A binder for this site on a DUF86 domain-containing protein has to satisfy two kinds of chemistry at once. Exposed leucine and valine side chains offer a greasy surface to cover, while nearby arginines, an asparagine and a histidine need polar partners or access to water.

Target sequence: MSRTPQDHLHDALDHLEILARHMAAGDLDDQTVSDAVCLRLGAAIESVSKVPADVREPVLGDRWRAIWATRNRIAHLYVLVDRQIIEQTVDQDVPAFRDAIITMLESLD

The starting design is a minibinder of three helices: DVERFRRLLRRLAQDEEFKRALNRALDEGVKRGEITDDEEGFVRFVERIVLTNPELRRLARRILAQQ

Structure prediction before any mutation:
Amino acid sequence: MSRTPQDHLHDALDHLEILARHMAAGDLDDQTVSDAVCLRLGAAIESVSKVPADVREPVLGDRWRAIWATRNRIAHLYVLVDRQIIEQTVDQDVPAFRDAIITMLESLD
Amino acid sequence: DVERFRRLLRRLAQDEEFKRALNRALDEGVKRGEITDDEEGFVRFVERIVLTNPELRRLARRILAQQ
Repeated sequence: MSRTPQDHLHDALDHLEILARHMAAGDLDDQTVSDAVCLRLGAAIESVSKVPADVREPVLGDRWRAIWATRNRIAHLYVLVDRQIIEQTVDQDVPAFRDAIITMLESLD
Repeated sequence: DVERFRRLLRRLAQDEEFKRALNRALDEGVKRGEITDDEEGFVRFVERIVLTNPELRRLARRILAQQ
């Protein structure tokens, strides 16, 4: 039994909700909080990567390259990730990413 | 060698100027280029950026000379 694109998109939203709770409860100057936020961000991006390209591409287009590169930094070269990058990503990019996930879910109705 | 570059990068990324410069160059490279779907491809992409960017090369030489 395979998981649906909707399942993956809901998983991504669940990860982003937990990310938001970590941001509300803590401070990115705390390494434990920063690591937890990064884990959830990477997991959300990974969940979206399992969505078929014909669902993802119309919504994200060329932005996917940068989003996926962020996941690759977290997953493979974590030494490059620091508080300032995470703070900027959460403030500037995550809201648009969340809105894109919602748009993809709506496209599947 | 991917693991050799990872070890080198851990040393270089301790320097905040290098880390910032590399992150800027990586962002720019991603805009111009390639999606890398796997770990080795991504690490090699970052290595190529470090080896071909004059600012990063100068910073790396400085850092390695201090250690």

All structures and outcomes here are computed predictions, untested by experiment. Each mutant is made from the working design, the best so far, and compared with it. Mutations are always in the binder, and the residues named from position 64 upward are the target's.

Asn23→Gln + Thr36→Tyr + Glu39→Arg opens the series. Asn23 hydrogen-bonds to the target's Arg73 and Leu80 backbone and rests against Ile85. Thr36 makes backbone hydrogen bonds to Trp68 and Asn72, and Glu39 lies against His76. Predicted affinity falls sharply. Tyr36 and Arg39 preserve their contacts, but Gln23 keeps only the Leu80 bond, suggesting that the longer amide fits poorly.

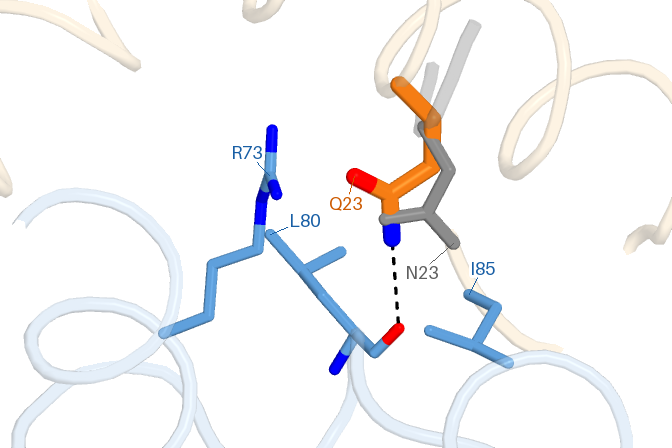
Asn23→Gln beside Arg73, Leu80 and Ile85, with the old side chain gray, the new one orange and target residues blue. Only one of the repeated predictions is pictured each time, with dashes for its possible hydrogen bonds; the text follows the consensus of the predictions, so the two can differ.

Asp27→Asn + Phe42→His alters a salt bridge to the target's Arg73 and a ring that covers Asn72, Arg73 and Leu77. Predicted binding is greatly reduced. Asn27 offers Arg73 only a neutral hydrogen bond, and His42 sits against Ala69 and Asn72, leaving Arg73 and Leu77. Weaker charge pairing and poorer hydrophobic cover could both contribute.

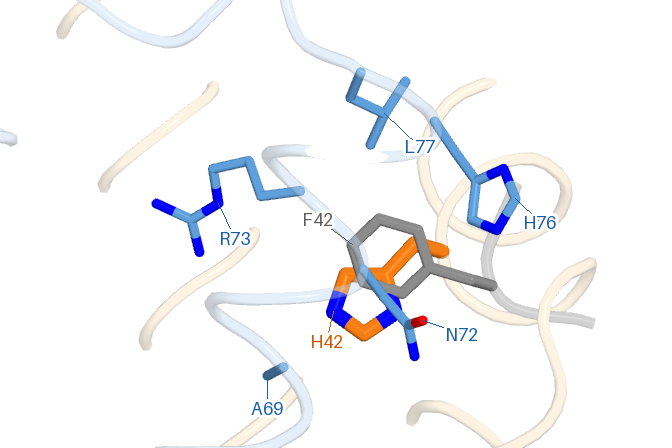
Phe42→His with the target's Ala69, Asn72, Arg73, His76 and Leu77.

In Leu9→Gln + Glu16→Met + Asp37→Asn, the original leucine touches the target's Leu77, Val79 and Leu80, Glu16 sits near the like-charged Asp82, and Asp37 grazes Trp68. This mutant is much less likely to bind, by the model, and has no reliable placement on the target. A polar amide facing the greasy patch is a plausible cause.

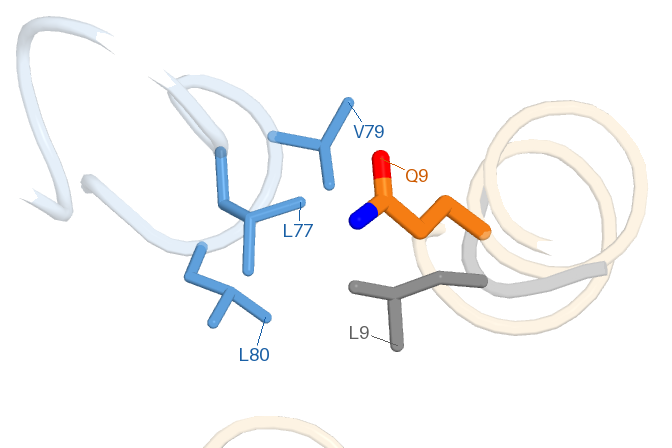
Leu9→Gln, laid onto the earlier design's pose, near Leu77, Val79 and Leu80.

Leu9→Asp + Asp27→Asn changes the same leucine along with the salt-bridge partner of Arg73. Predicted affinity drops steeply, again without a trustworthy pose. Burying a carboxylate against hydrocarbon is costly, although the loss of charge at position 27 may matter too.

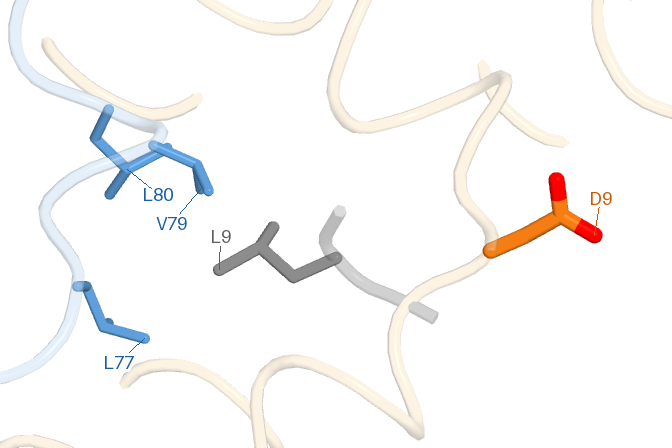
Leu9→Asp, superimposed on the earlier design's pose, near Leu77, Val79 and Leu80.

Arg6→Lys + Leu26→Ile exchanges a first-helix arginine that hydrogen-bonds to the target's His76 backbone and a second-helix leucine lying against Arg73. Predicted binding is improved, and this becomes the working design. Lys6 gives up the hydrogen bond and leans on Leu77, while Ile26 stays with Arg73. Lysine's hydrocarbon stem may suit the greasy patch, but the two effects cannot be separated.

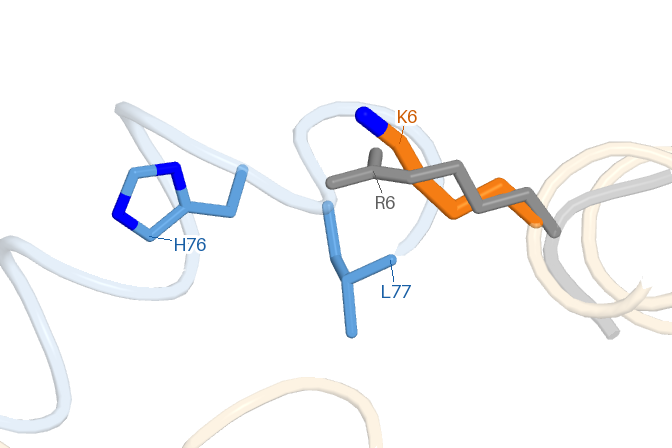
Arg6→Lys next to the target's His76 and Leu77.

Next comes Arg10→Glu + Arg11→Ile + Thr36→Ala. Arg10 touches the target's Val79, Arg11 has no lasting contact, and Thr36 bonds to Trp68 and Asn72 through its backbone and to Asn72 through its side chain. Predicted affinity rises, so all three carry forward. Ala36 retains the backbone bonds, Glu10 only brushes Val79, Ile11 makes no steady contact, and Leu9 loses Leu80. The threonine hydroxyl appears dispensable, but these contacts do not explain the gain.

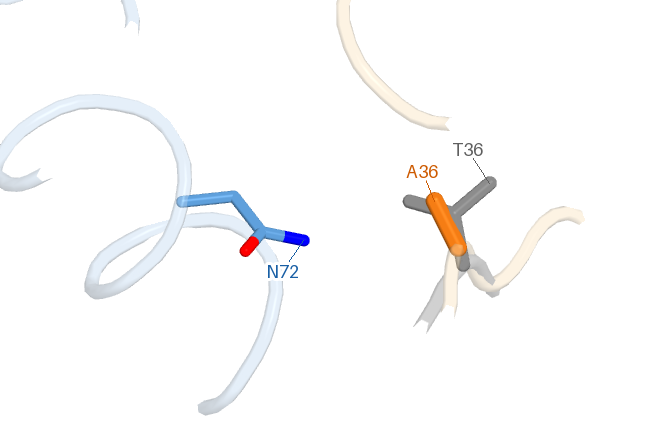
Thr36→Ala beside the target's Asn72.

Ala13→Lys + Asn23→Phe + Glu39→Asp replaces the small residue against the target's Val79, the amide linking Arg73 and Leu80, and the glutamate on His76. The combination is expected to reduce affinity severely, and no dependable pose emerges. Phenylalanine cannot supply the amide's hydrogen bonds, and lysine may crowd Val79.

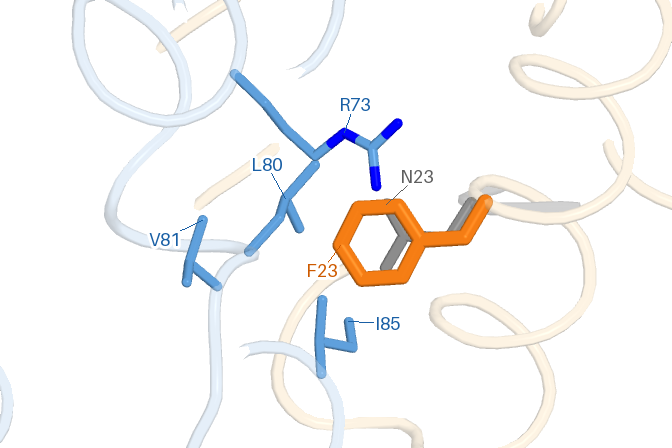
Asn23→Phe among the target's Arg73, Leu80, Val81 and Ile85.

For Ile26→Met + Glu34→Lys + Phe42→His, the old contacts are Ile26 on the target's Arg73, Glu34 faintly on Arg65, and Phe42 on Asn72, Arg73 and Leu77. Predicted affinity decreases markedly. Met26 also reaches Leu80 and Lys34 stays peripheral, but His42 again leaves Arg73, and the binder's Val43 loses Leu77. Both His42 mutants fare badly, which points toward a need for the larger, less polar ring.

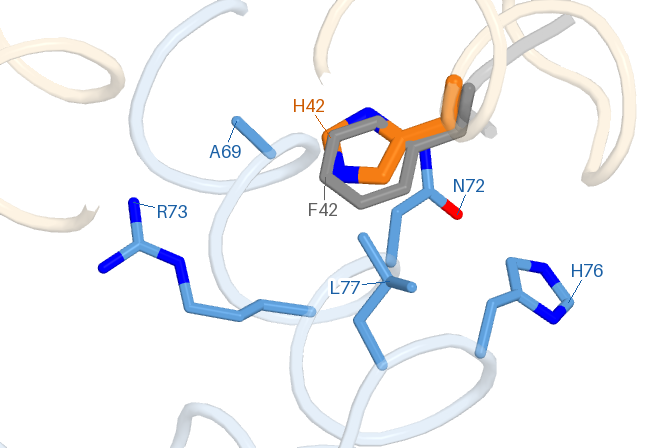
Phe42→His with the target's Ala69, Asn72, Arg73, His76 and Leu77.

Gly29→Ala + Ile35→Thr pairs a helix position lacking steady target contact with a loop residue touching Arg65 and Trp68. Predicted binding is essentially unchanged, and the working design stays. Thr35 keeps only Arg65, and Ala36 loses its bond to Trp68, but Asp37 now rests on Trp68 and makes backbone bonds to it and Asn72. The loop seems able to trade contacts.

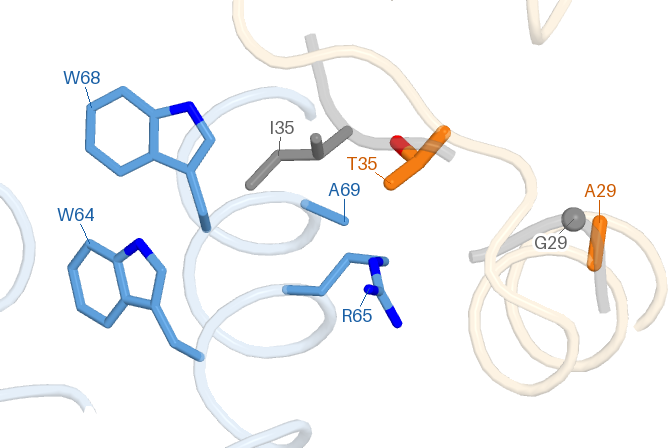
Ile35→Thr and Gly29→Ala, with the target's Trp64, Arg65, Trp68 and Ala69.

With Ala21→Leu + Glu34→Ala, the first residue has no regular target partner and the second just skims Arg65. Predicted affinity holds about level, and neither mutation is kept. The new residues remain equally marginal, so Glu34 probably gains little from the arginine's charge.

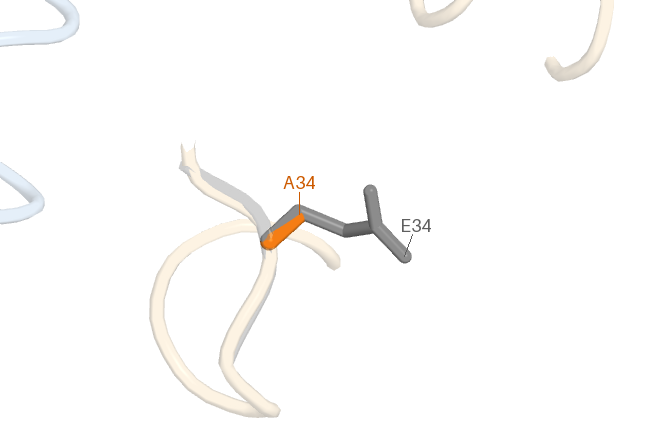
Glu34→Ala, with no target residue near enough to be drawn.

Glu10→Trp + Val30→Glu + Gly33→Glu involves two residues at the fringe, near the target's Val79 and Arg65 respectively, plus Val30, which nestles against Arg65, Ala66 and Ala69. By the model, the mutant is far less likely to bind. Trp10 gains packing on Val79, but neither new glutamate forms a salt bridge. Glu30 and Ile35 no longer pack against Arg65, and Ala36 loses its backbone bonds. Charge at the alanine surface may displace the adjoining loop.

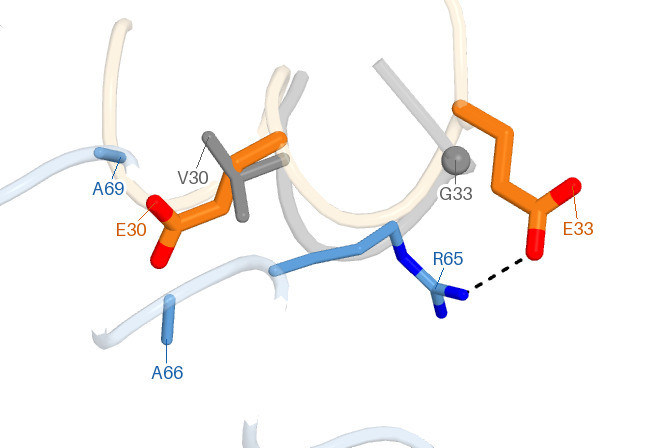
Val30→Glu and Gly33→Glu near the target's Arg65, Ala66 and Ala69.

Glu16→Gln + Asp27→Tyr + Glu39→Ala removes the acids beside the target's Asp82, Arg73 and His76. Predicted binding is strongly reduced. The like-charge pairing with Asp82 disappears and Ala39 still touches His76, but Tyr27 finds no steady partner and Ile26 also loses Arg73. The missing salt bridge is a likely cause, consistent with both Asn27 mutants.

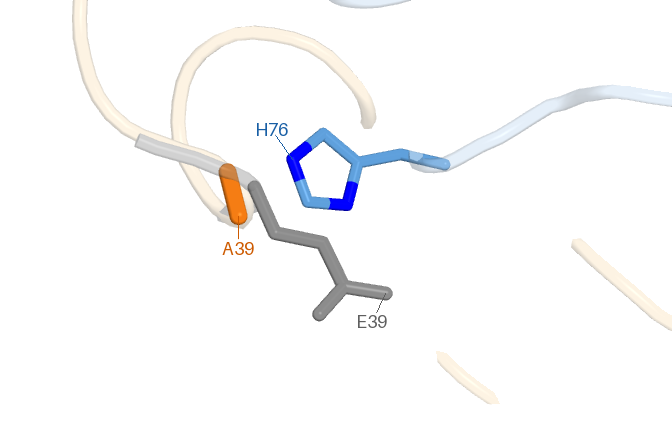
Glu39→Ala beside the target's His76.

Ala13→Lys + Val30→Phe + Asp38→Pro changes the alanine on the target's Val79, the valine on Arg65, Ala66 and Ala69, and a loop residue scarcely reaching His76. A large fall in predicted affinity follows, with no convincing pose. Bulk at either close contact could hold the helices off the target, and proline may distort the loop.

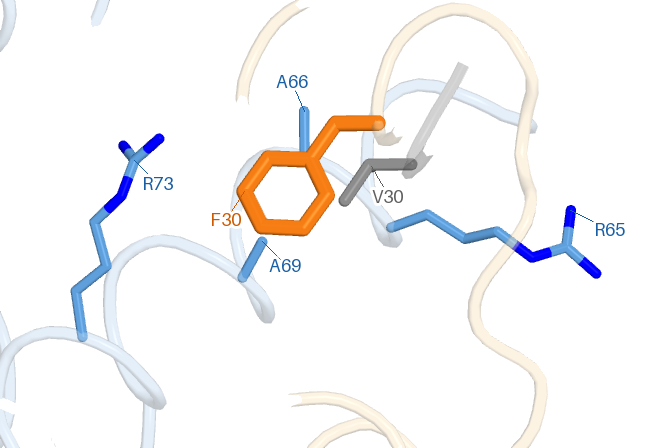
Val30→Phe with the target's Arg65, Ala66, Ala69 and Arg73.

In Lys19→Asn + Asp38→Lys + Glu39→Met, the original lysine lies along the target's Leu80, while Asp38 grazes His76 and Glu39 rests on it. Predicted affinity decreases substantially. Asn19 trades Leu80 for a hydrogen bond to the Val79 backbone, Lys38 has no steady contact, and Met39 stays on His76. The binder's Ile35 and Ala36 lose Trp68. Reduced cover of Leu80 or the removal of acids near His76 might be responsible.

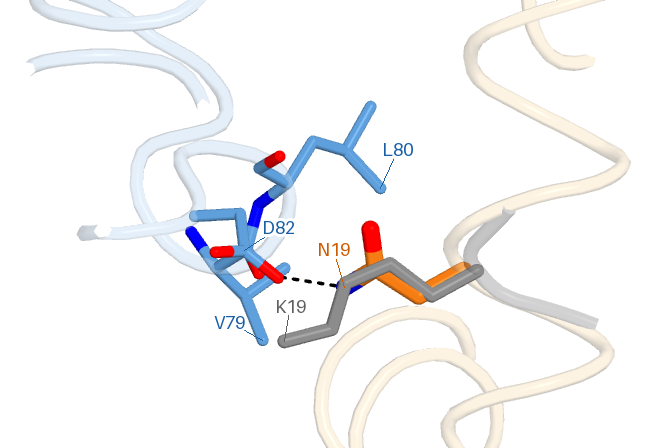
Lys19→Asn near the target's Val79, Leu80 and Asp82.

Glu10→Tyr + Ile26→Leu + Ala36→Thr acts on a slight contact with the target's Val79, the packing on Arg73, and the loop's bonds to Trp68 and Asn72. Predicted affinity falls. Tyr10 settles on Val79 and the other two keep their contacts, though Asn23 loses a backbone bond to Arg73. The cause is unclear, but as with Trp10, extra aromatic contact brings no net predicted benefit.

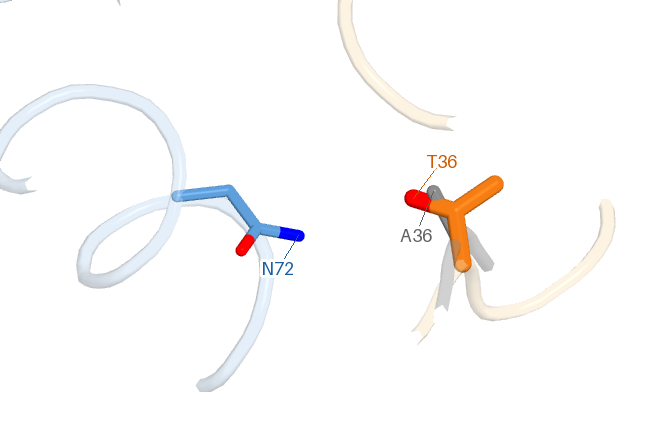
Ala36→Thr beside the target's Asn72.

Ile26→Leu + Glu28→Arg + Ile35→Thr changes the residue on the target's Arg73, a helix position without steady contact, and the loop residue on Arg65 and Trp68. The set is expected to enhance affinity and becomes the working design. Leu26 stays on Arg73, Lys19 gains contact with Asp82, and Asp37 again takes over at Trp68. Arg28 has no steady target partner. Leu26 and Thr35 each appeared earlier without a gain, so Arg28 may help indirectly, but no mutant isolates it.

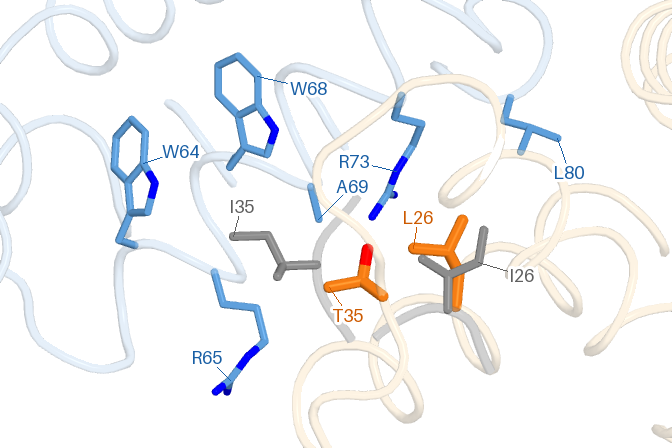
Ile35→Thr and Ile26→Leu, with the target's Trp64, Arg65, Trp68, Ala69, Arg73 and Leu80.

That design is the best overall, with a confidently modelled interface and far better predicted binding than the start. Its net changes are Arg6→Lys + Arg10→Glu + Arg11→Ile + Glu28→Arg + Ile35→Thr + Thr36→Ala.

Final sequence: DVERFKRLLEILAQDEEFKRALNRALDRGVKRGETADDEEGFVRFVERIVLTNPELRRLARRILAQQ

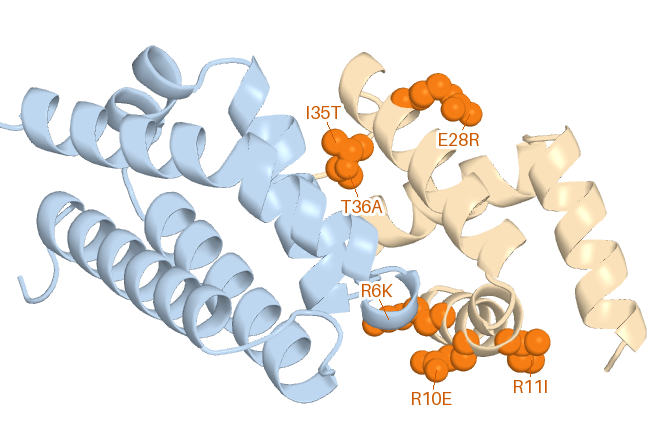
The final complex, with the target pale blue, the binder pale orange and side chains that differ from the start as orange spheres.

The predictions favor hydrophobic cover for the target's Leu77, Val79 and Leu80. The binder supplies it through Leu9, Ala13, Leu22, Phe42, Val43 and Val46, helped by the stems of Lys6 and Lys19. The target's Arg73 is best served by a charged partner at Asp27, a short amide at Asn23 that also bonds to the Leu80 backbone, and leucine or isoleucine at position 26 alongside Phe42. Compact, nonpolar Val30 suits Ala66 and Ala69. The binder's loop at positions 35 to 37 tolerates small side chains while its backbone engages Trp68 and Asn72. Glu39 is worth keeping against His76, since every mutant replacing it has much lower predicted affinity.

Because mutations came in groups, the cautions remain inferences. The predictions argue against polar residues at binder position 9, lysine at 13, larger residues at 23, loss of the charge at 27, bulk or charge at 30, and histidine at 42.